# Editing a minibinder against a DUF4743 protein

The target is a DUF4743 domain-containing protein from Pseudomonadota.

Target sequence: MEAVPPGLEDTLPLFIAGQPHGRLIPAVAAAIAGLERLFVPAGAGHALRDAGLAPPERSRLLQEAATGLRELGLVPGWRDELCELRDETGELARFERGAFRTLGLCNRAVHVNGWREDGRLWVARRSATKASSPGMLDNLAAGAISAGESPRLAATRELWEEAGVPAGLAQRMLFPGRSIRSLRRIEHGVHDEIIVCIDLLLPADFQPRCRDGEVQAFYCMGIDEVQAALAHEEFSHEAALATADWLRRRPQAPAP

Starting binder sequence: MEKKTVYLERGVDSDGKGKYFLVNVRFRKDISLSLSSSVSTEEEAEEEAVDLLEIMGFNVKVIR

Backbone model:
């Protein structure tokens, strides 16, 4: 058996549709053991009782599990927003976004790097009241892909909500075909997320404006400033990955 | 300030589809990070992870 990622050595697998899709920290694993109507032991970990179930039924079980875990204080970031658990066959289930981290299940997010022709990059400062990475730097817009949204639709929504980018400008977004998977231990669970990287060239007269209270400031940074902020660990982890990805790709001149 | 050193260990992608490789990073403080990328070979995934980590300001040492 291969070694688990660093920081996850004490976690236990969670099987969904017969595959180890999730990872549980000890406190969550103990709670899962008490939810016997929903879970059964499976090796060193647990499995959802979903044998033979289609996605709608699996979704109902996972939503019930999320509610039970919330009542135990194990879902601190409840959003009332559904996200999709997916594999190579498509959607396996949809359930409460906040429970993804609790169950260590893989979610999907968009991260938009907005930039200007002069080479400067728009960078957001997260609100001091955000549950994760408060006050840290972020991409122009970023957020989870809600159930039923395409990545383009999710990015369009986040661009409007977080940065005030109107749909006409947002339609210019480009998908370079880049995704990065971030898997790490957090205080209340395991963060597992696929970051869909998106580029957006913005006109010189564009001025971002946060519309939902999640961003406290925007900066238009030169490359040296961006590199310094990365080196000083000022970006949230996922934003740092998306920003580094943009920097790595930008030194290549566009094809003539 | 001197760059932090991180140690990159090759992980195994348990999910299989799309050739995601989990490239494990062990920080000096026992905070760990895992990276994966949608590339076609282990060598490409490692190279991409090294590039990203160096851009993020780390010195990278690969452990085999």
């Amino acid at each position: 058996m291969e070694a688990v990622p660093p920081g996850l050595e004490d976690t236990l697998p969670l099987f969904i549709a017969g595959q180890p899709h999730g990872r549980l920290i000890p406190a969550v694993a103990a709670a899962i053991a008490g939810l016997e109507r929903l879970f059964v032991p499976a090796g060193a970990g647990h499995a959802l009782r979903d044998a033979g179930l289609a996605p709608p039924e699996r979704s109902r079980l996972l939503q019930e599990a999320a509610t039970g875990l919330r009542e135990l204080g194990l879902v601190p970031g409840w959003r009332d927003e559904l996200c999709e658990l997916r594999d190579e066959t498509g959607e396996l289930a949809r359930f409460e976004r906040g429970a993804f981290r609790t169950l260590g299940l893989c979610n999907r997010a968009v991260h938009v790097n907005g930039w200007r022709e002069d080479g400067r990059l728009w960078v957001a400062r997260r609100s001091a009241t955000k549950a994760s990475s408060p006050g840290m730097l972020d991409n122009l817009a970023a957020g989870a892909i809600s159930a039923g949204e395409s990545p383009r639709l999710a990015a369009t929504r986040e661009l409007w909500e977080e940065a005030g980018v109107p749909a006409g400008l947002a339609q210019r977004m480009l998908f370079p075909g880049r995704s990065i998977r971030s898997l790490r231990r957090i205080e209340h669970g395991v963060h597992d997320e696929i970051i869909v990287c998106i580029d957006l060239l913005l006109p010189a007269d564009f001025q971002p404006r946060c519309r939902d209270g999640e961003v406290q400031a925007f900066y238009c940074m030169g490359i040296d400033e961006v590199q310094a902020a990365l080196a000083h660990e000022e970006f949230s982890h996922e934003a740092a990955l998306a920003t580094a990805d943009w920097l790595r790709r930008r030194p290549q001149a566009p094809a003539p | 300030m001197e760059k932090k050193t991180v140690y990159l260990e090759r992980g195994v992608d348990s999910d299989g589809k799309g050739k995601y490789f989990l490239v494990n990073v062990r920080f000096r403080k026992d905070i760990s990070l895992s990276l994966s990328s949608s590339v076609s070979t282990e060598e490409e995934a490692e190279e991409e992870a090294v590039d990203l980590l160096e851009i993020m300001g780390f010195n990278v040492k690969v452990i085999r």

Every structure and binding outcome here is computed rather than measured.

## Variant 1

What's the effect of the binder edits D13->I, G16->P, S36->G and M56->Q on binding?

Prediction: Strongly positive. Loop residues I13 and P16 gain nonpolar contacts with target P5 and P20, and G36 keeps the backbone hydrogen bond to target R181. In the helix, Q56 trades target L241 for L230 and adds a backbone bond to A231. No edit can be credited alone, and all four enter the running best.

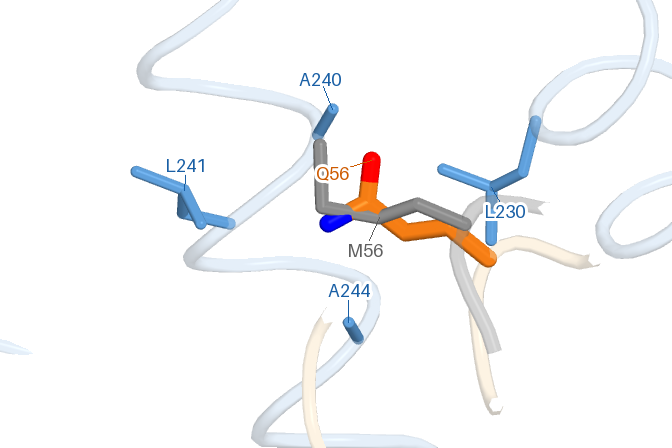
M56->Q near target L230, A240, L241 and A244, with the old side chain gray, the new one orange and target residues blue. Only one of the repeated predictions is pictured each time, with dashes for its possible hydrogen bonds; some don't hold up in repeat predictions, and the text doesn't count them.

## Variant 2

Is binding gained or reduced with K17->N, R28->K, L52->I and Q56->M?

Prediction: Reduced. K28 stays positive but loses the salt bridge to target E233, perhaps for lack of arginine's reach. I52 leaves target D245, and M56 gives up target L230 and A231. Removing the positive charge at 17, near target R181, does not compensate.

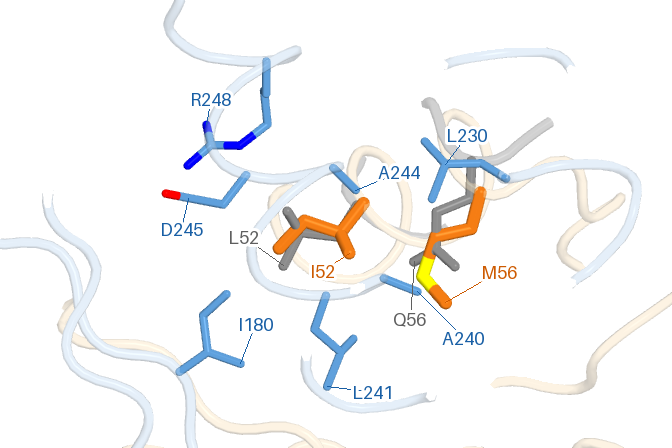
Q56->M and L52->I near target L230, A244 and D245.

## Variant 3

Do V39->A and D51->E enhance binding?

Prediction: No, they reduce it. The longer E51 rests against target R248, while loop residue A39 only grazes target R178. Binder L52 loses R248 and Y20 loses its hydrogen bond to target S179, which may offset the gain.

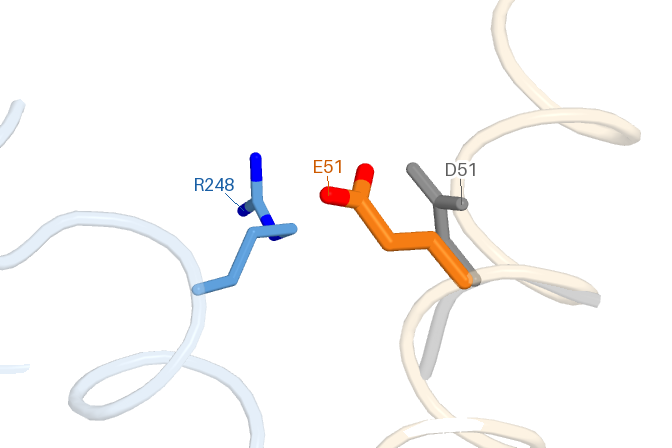
D51->E beside target R248.

## Variant 4

How should the variant with D15->K, F27->Q, L35->F and I55->L rank against the running best?

Prediction: Below it. K15 forfeits a salt bridge to target R181, and Q27 loses the ring contact with target H237. These losses probably outweigh F35 reaching target I180. L55 keeps the same partners as isoleucine.

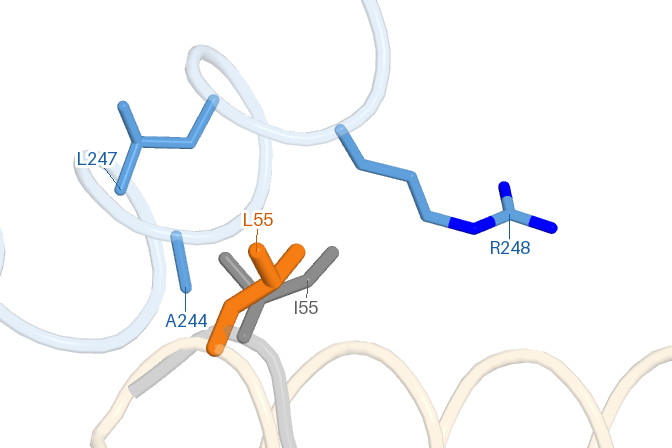
I55->L against target A244, L247 and R248.

## Variant 5

What's the effect of L22->I, R26->Q, R28->E and I55->L?

Prediction: Strongly negative. E28 replaces the salt-bridge partner of target E233 with an acid, a plausible cause. Strand residue I22 largely withdraws from target R181, while contacts at 26 and 55 hardly change.

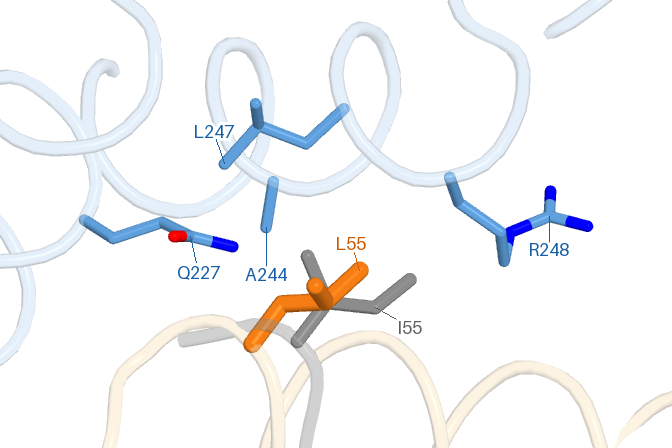
I55->L among target Q227, A244, L247 and R248.

## Variant 6

Is binding gained or reduced with E9->D, Y20->W, N24->S and G36->A?

Prediction: Reduced. W20 still covers target R181 and I194 but, lacking tyrosine's hydroxyl, makes no hydrogen bond to S179. S24 and A36 keep their contacts, and position 9 had little to lose. Binder Q56 also slips from target L230 and A231.

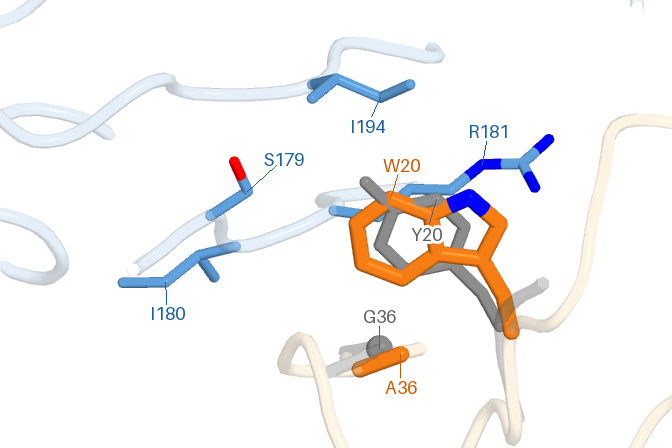
Y20->W and G36->A near target S179, I180, R181 and I194.

## Variant 7

Do I13->L, I31->S, S34->T and Q56->M enhance binding?

Prediction: No, they reduce it. L13 and T34 preserve their contacts, and S31 loses only a faint touch on target H237. The clearest change is at 56, where methionine retains only target A244, suggesting that glutamine fits better.

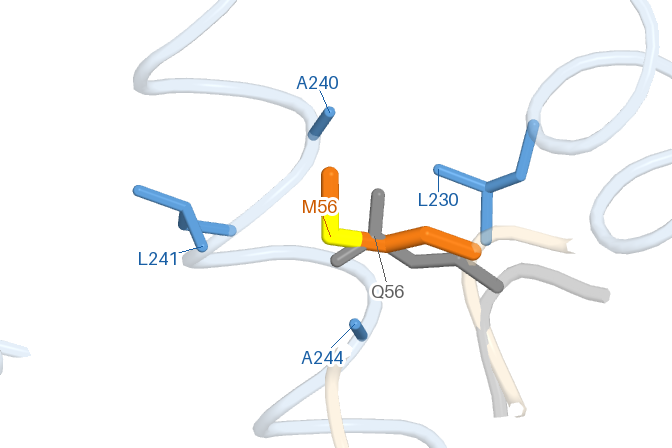
Q56->M near target L230, A240, L241 and A244.

## Variant 8

Where does the variant with E9->Y, K17->M, R26->G and D51->E rank?

Prediction: Far below the running best. M17 meets target D87 and I194, and E51 pairs with target R248, but binder F27 and R28 lose target H237 and E233. Y9 and G26 make no lasting contact, and the flexible glycine may loosen the strand carrying F27 and R28.

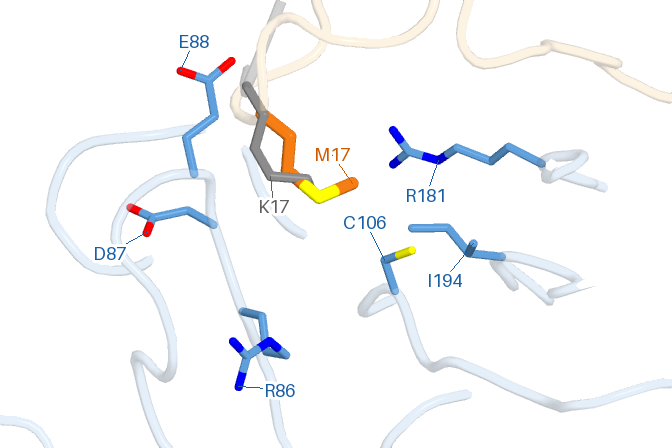
K17->M near target D87, R181 and I194.

## Variant 9

What's the effect of V12->F, L22->I, N24->P and E48->R?

Prediction: Strongly negative. Helix residue E48 forms salt bridges with target R178 and R248, and arginine turns both into likely repulsion. I22 again retreats from target R181, and F12 finds no partner. P24 still touches target P6, though proline may strain its strand.

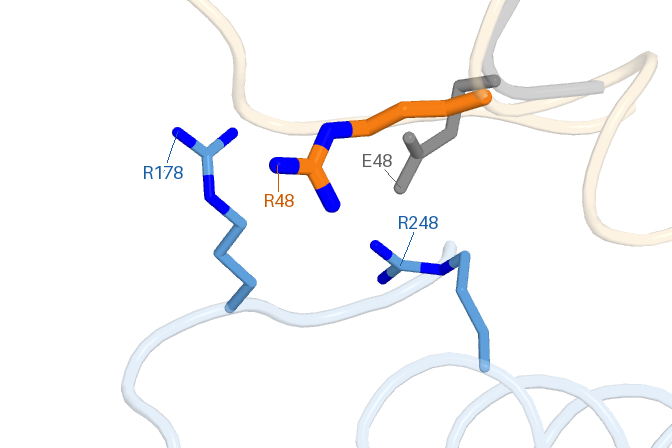
E48->R near target R178 and R248.

## Variant 10

Is binding gained or reduced with K17->T and S32->A?

Prediction: Reduced. T17 removes a positive charge near target R181 and brushes target residues 86 to 88. Strand residue A32 still touches target P6, but has no hydroxyl to bond with its backbone, a possible cost.

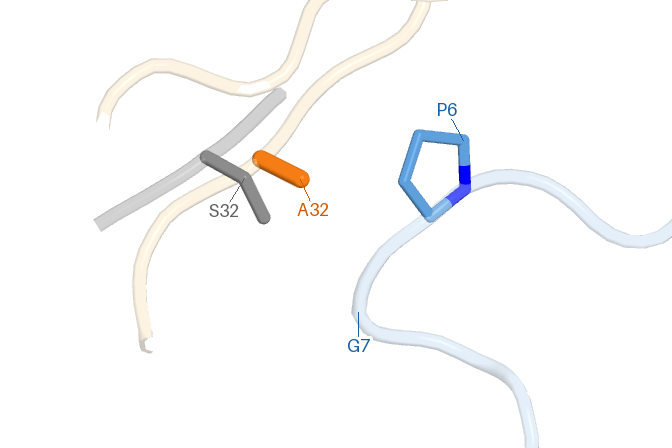
S32->A beside target P6 and G7.

## Variant 11

Do V12->N and S32->A enhance binding?

Prediction: No, they reduce it. N12 only skims target A3, and new hydrogen bonds from binder S14 to target E2 do not make up the difference. Two setbacks sharing S32->A suggest that the bond to target P6 matters.

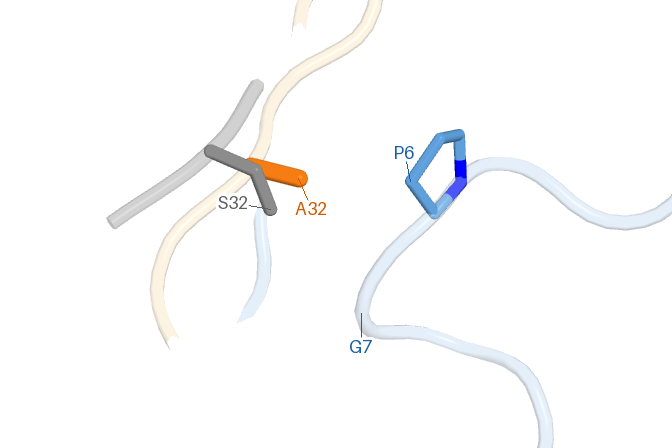
S32->A next to target P6 and G7.

## Variant 12

How does the variant with S14->P and L22->F compare with the running best?

Prediction: About level. The larger F22 keeps target R181 and adds L183, while position 14 has no stable contact either way. Binder P16 loses target P20 and binder Y20 loses its bond to target S179, so the changes may cancel.

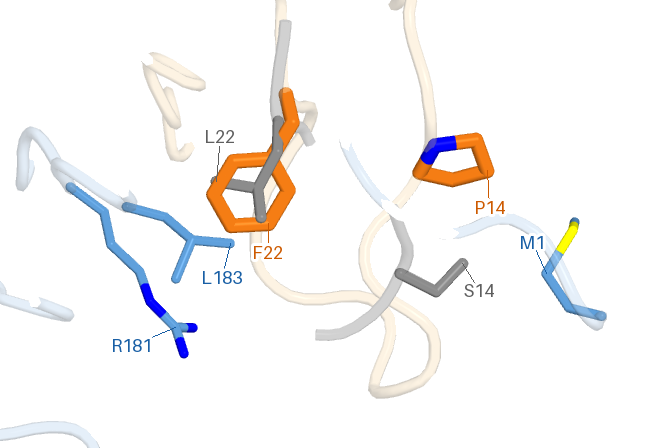
L22->F and S14->P with target M1, R181 and L183.

## Variant 13

What's the effect of K17->T and L22->F?

Prediction: Positive. T17 settles against target D87, removing lysine's likely repulsion with target R181, while F22 lies against that arginine. Binder L52 also gains target I180. Neither edit is tested alone, so the credit is shared, and both join the running best.

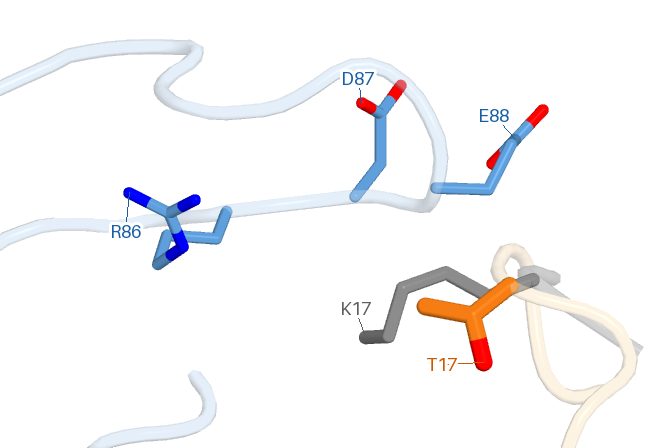
K17->T beside target R86, D87 and E88.

## Variant 14

Is binding gained or reduced with D15->N, F22->L, Q56->V and F58->Y?

Prediction: Greatly reduced. Neutral N15 loses the salt bridge to target R181, though L22 still contacts it. The short V56 keeps its backbone bond but no longer reaches target L230, A240 or A244. Y58 largely leaves target E233, and binder R28 loses its bridge there.

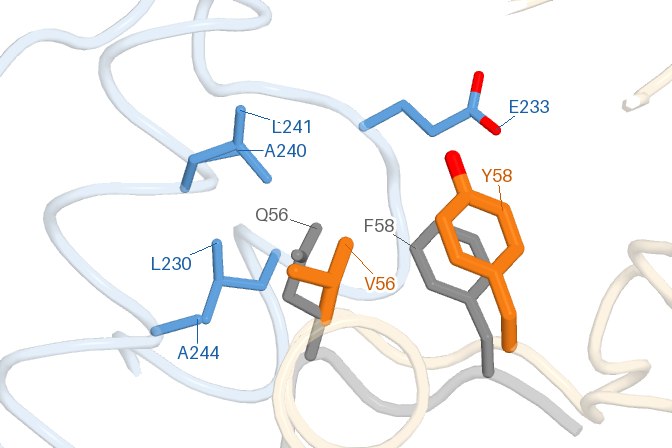
Q56->V and F58->Y near target L230, E233, A240 and A244.

## Variant 15

Do D15->S, P16->E, Y20->E and I55->T enhance binding?

Prediction: No, they reduce it sharply. E20 takes over the salt bridge to target R181 that S15 drops, but loses target S179 and I194. E16 leaves target P20 and H21. T55 keeps its partners, though a polar group probably suits target A244 and L247 less well.

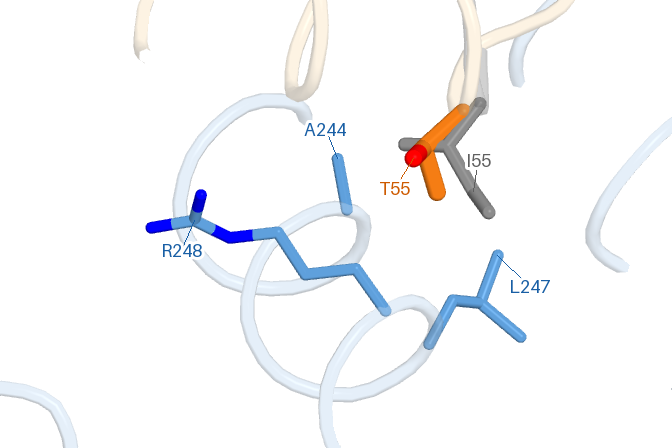
I55->T against target A244, L247 and R248.

## Variant 16

How should the variant with R26->Y, S32->L, I55->Y and F58->I rank?

Prediction: Far below the running best. L32 cannot hydrogen-bond to target P6, I58 leaves target E233, and Y26 finds no partner. Y55 retains its neighbors but may crowd them. Binder F27 and R28 also lose their contacts.

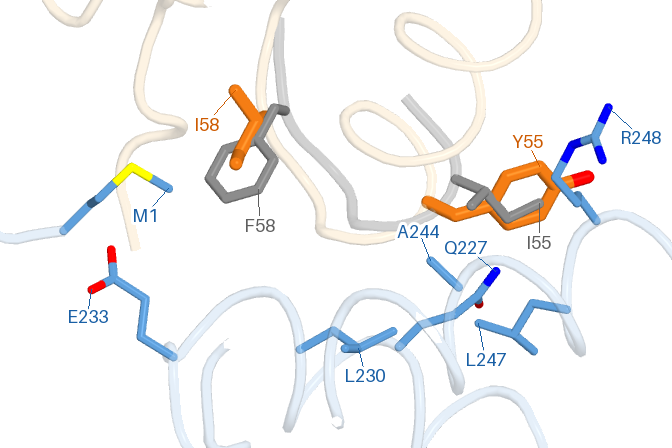
I55->Y and F58->I near target E233, A244, L247 and R248.

## Variant 17

What's the effect of D15->N, Y20->W, E48->R and L52->A?

Prediction: Strongly negative. The variant cannot be placed reliably on the target, so its contacts are unknown. The edits remove two acids that pair with target arginines, the hydroxyl that bonds to target S179, and most of a leucine touching target I180, A244, D245 and R248.

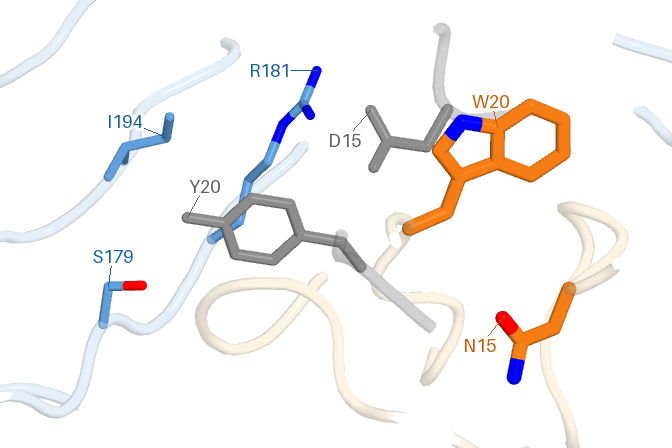
Y20->W and D15->N, laid onto the earlier design's pose, near target S179, R181 and I194.

## The final design

The best design is variant 13, carrying D13->I, G16->P, K17->T, L22->F, S36->G and M56->Q. It is predicted to bind far better than the start, with a confidently modelled interface.

Final sequence: MEKKTVYLERGVISDPTGKYFFVNVRFRKDISLSLGSSVSTEEEAEEEAVDLLEIQGFNVKVIR

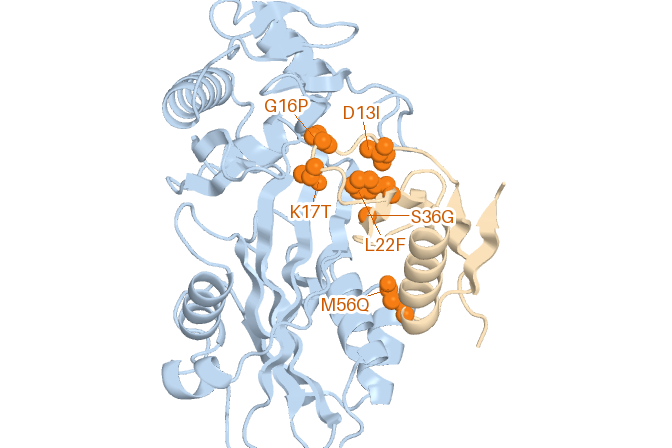
The final complex, with the target pale blue, the binder pale orange and side chains that differ from the start as orange spheres.

## What the target wants

The predictions favor a binder strand that pairs with the target's, through backbone bonds from S34 and G36 to target L183 and R181. Nearby, the hydroxyls of binder S32 and Y20 bond to target P6 and S179.

They also favor complementary charges: binder D15 for target R181, E48 for target R178 and R248, D51 for R248, and K4 and R28 for target E233. At binder position 17, an uncharged threonine is favored in combination with F22.

Against the target helices, the preferred binder side chains are nonpolar L33, L35, L52 and I55, aromatic F27 and F58, and glutamine at 56. Binder I13 and P16 add nonpolar contacts with target P5 and P20.

Because edits come in groups, individual preferences remain inferences. The predictions argue against reversing the charges at binder positions 15, 28 and 48, removing the hydroxyls at 20 and 32, or putting glycine or proline at strand positions 26 and 24, respectively.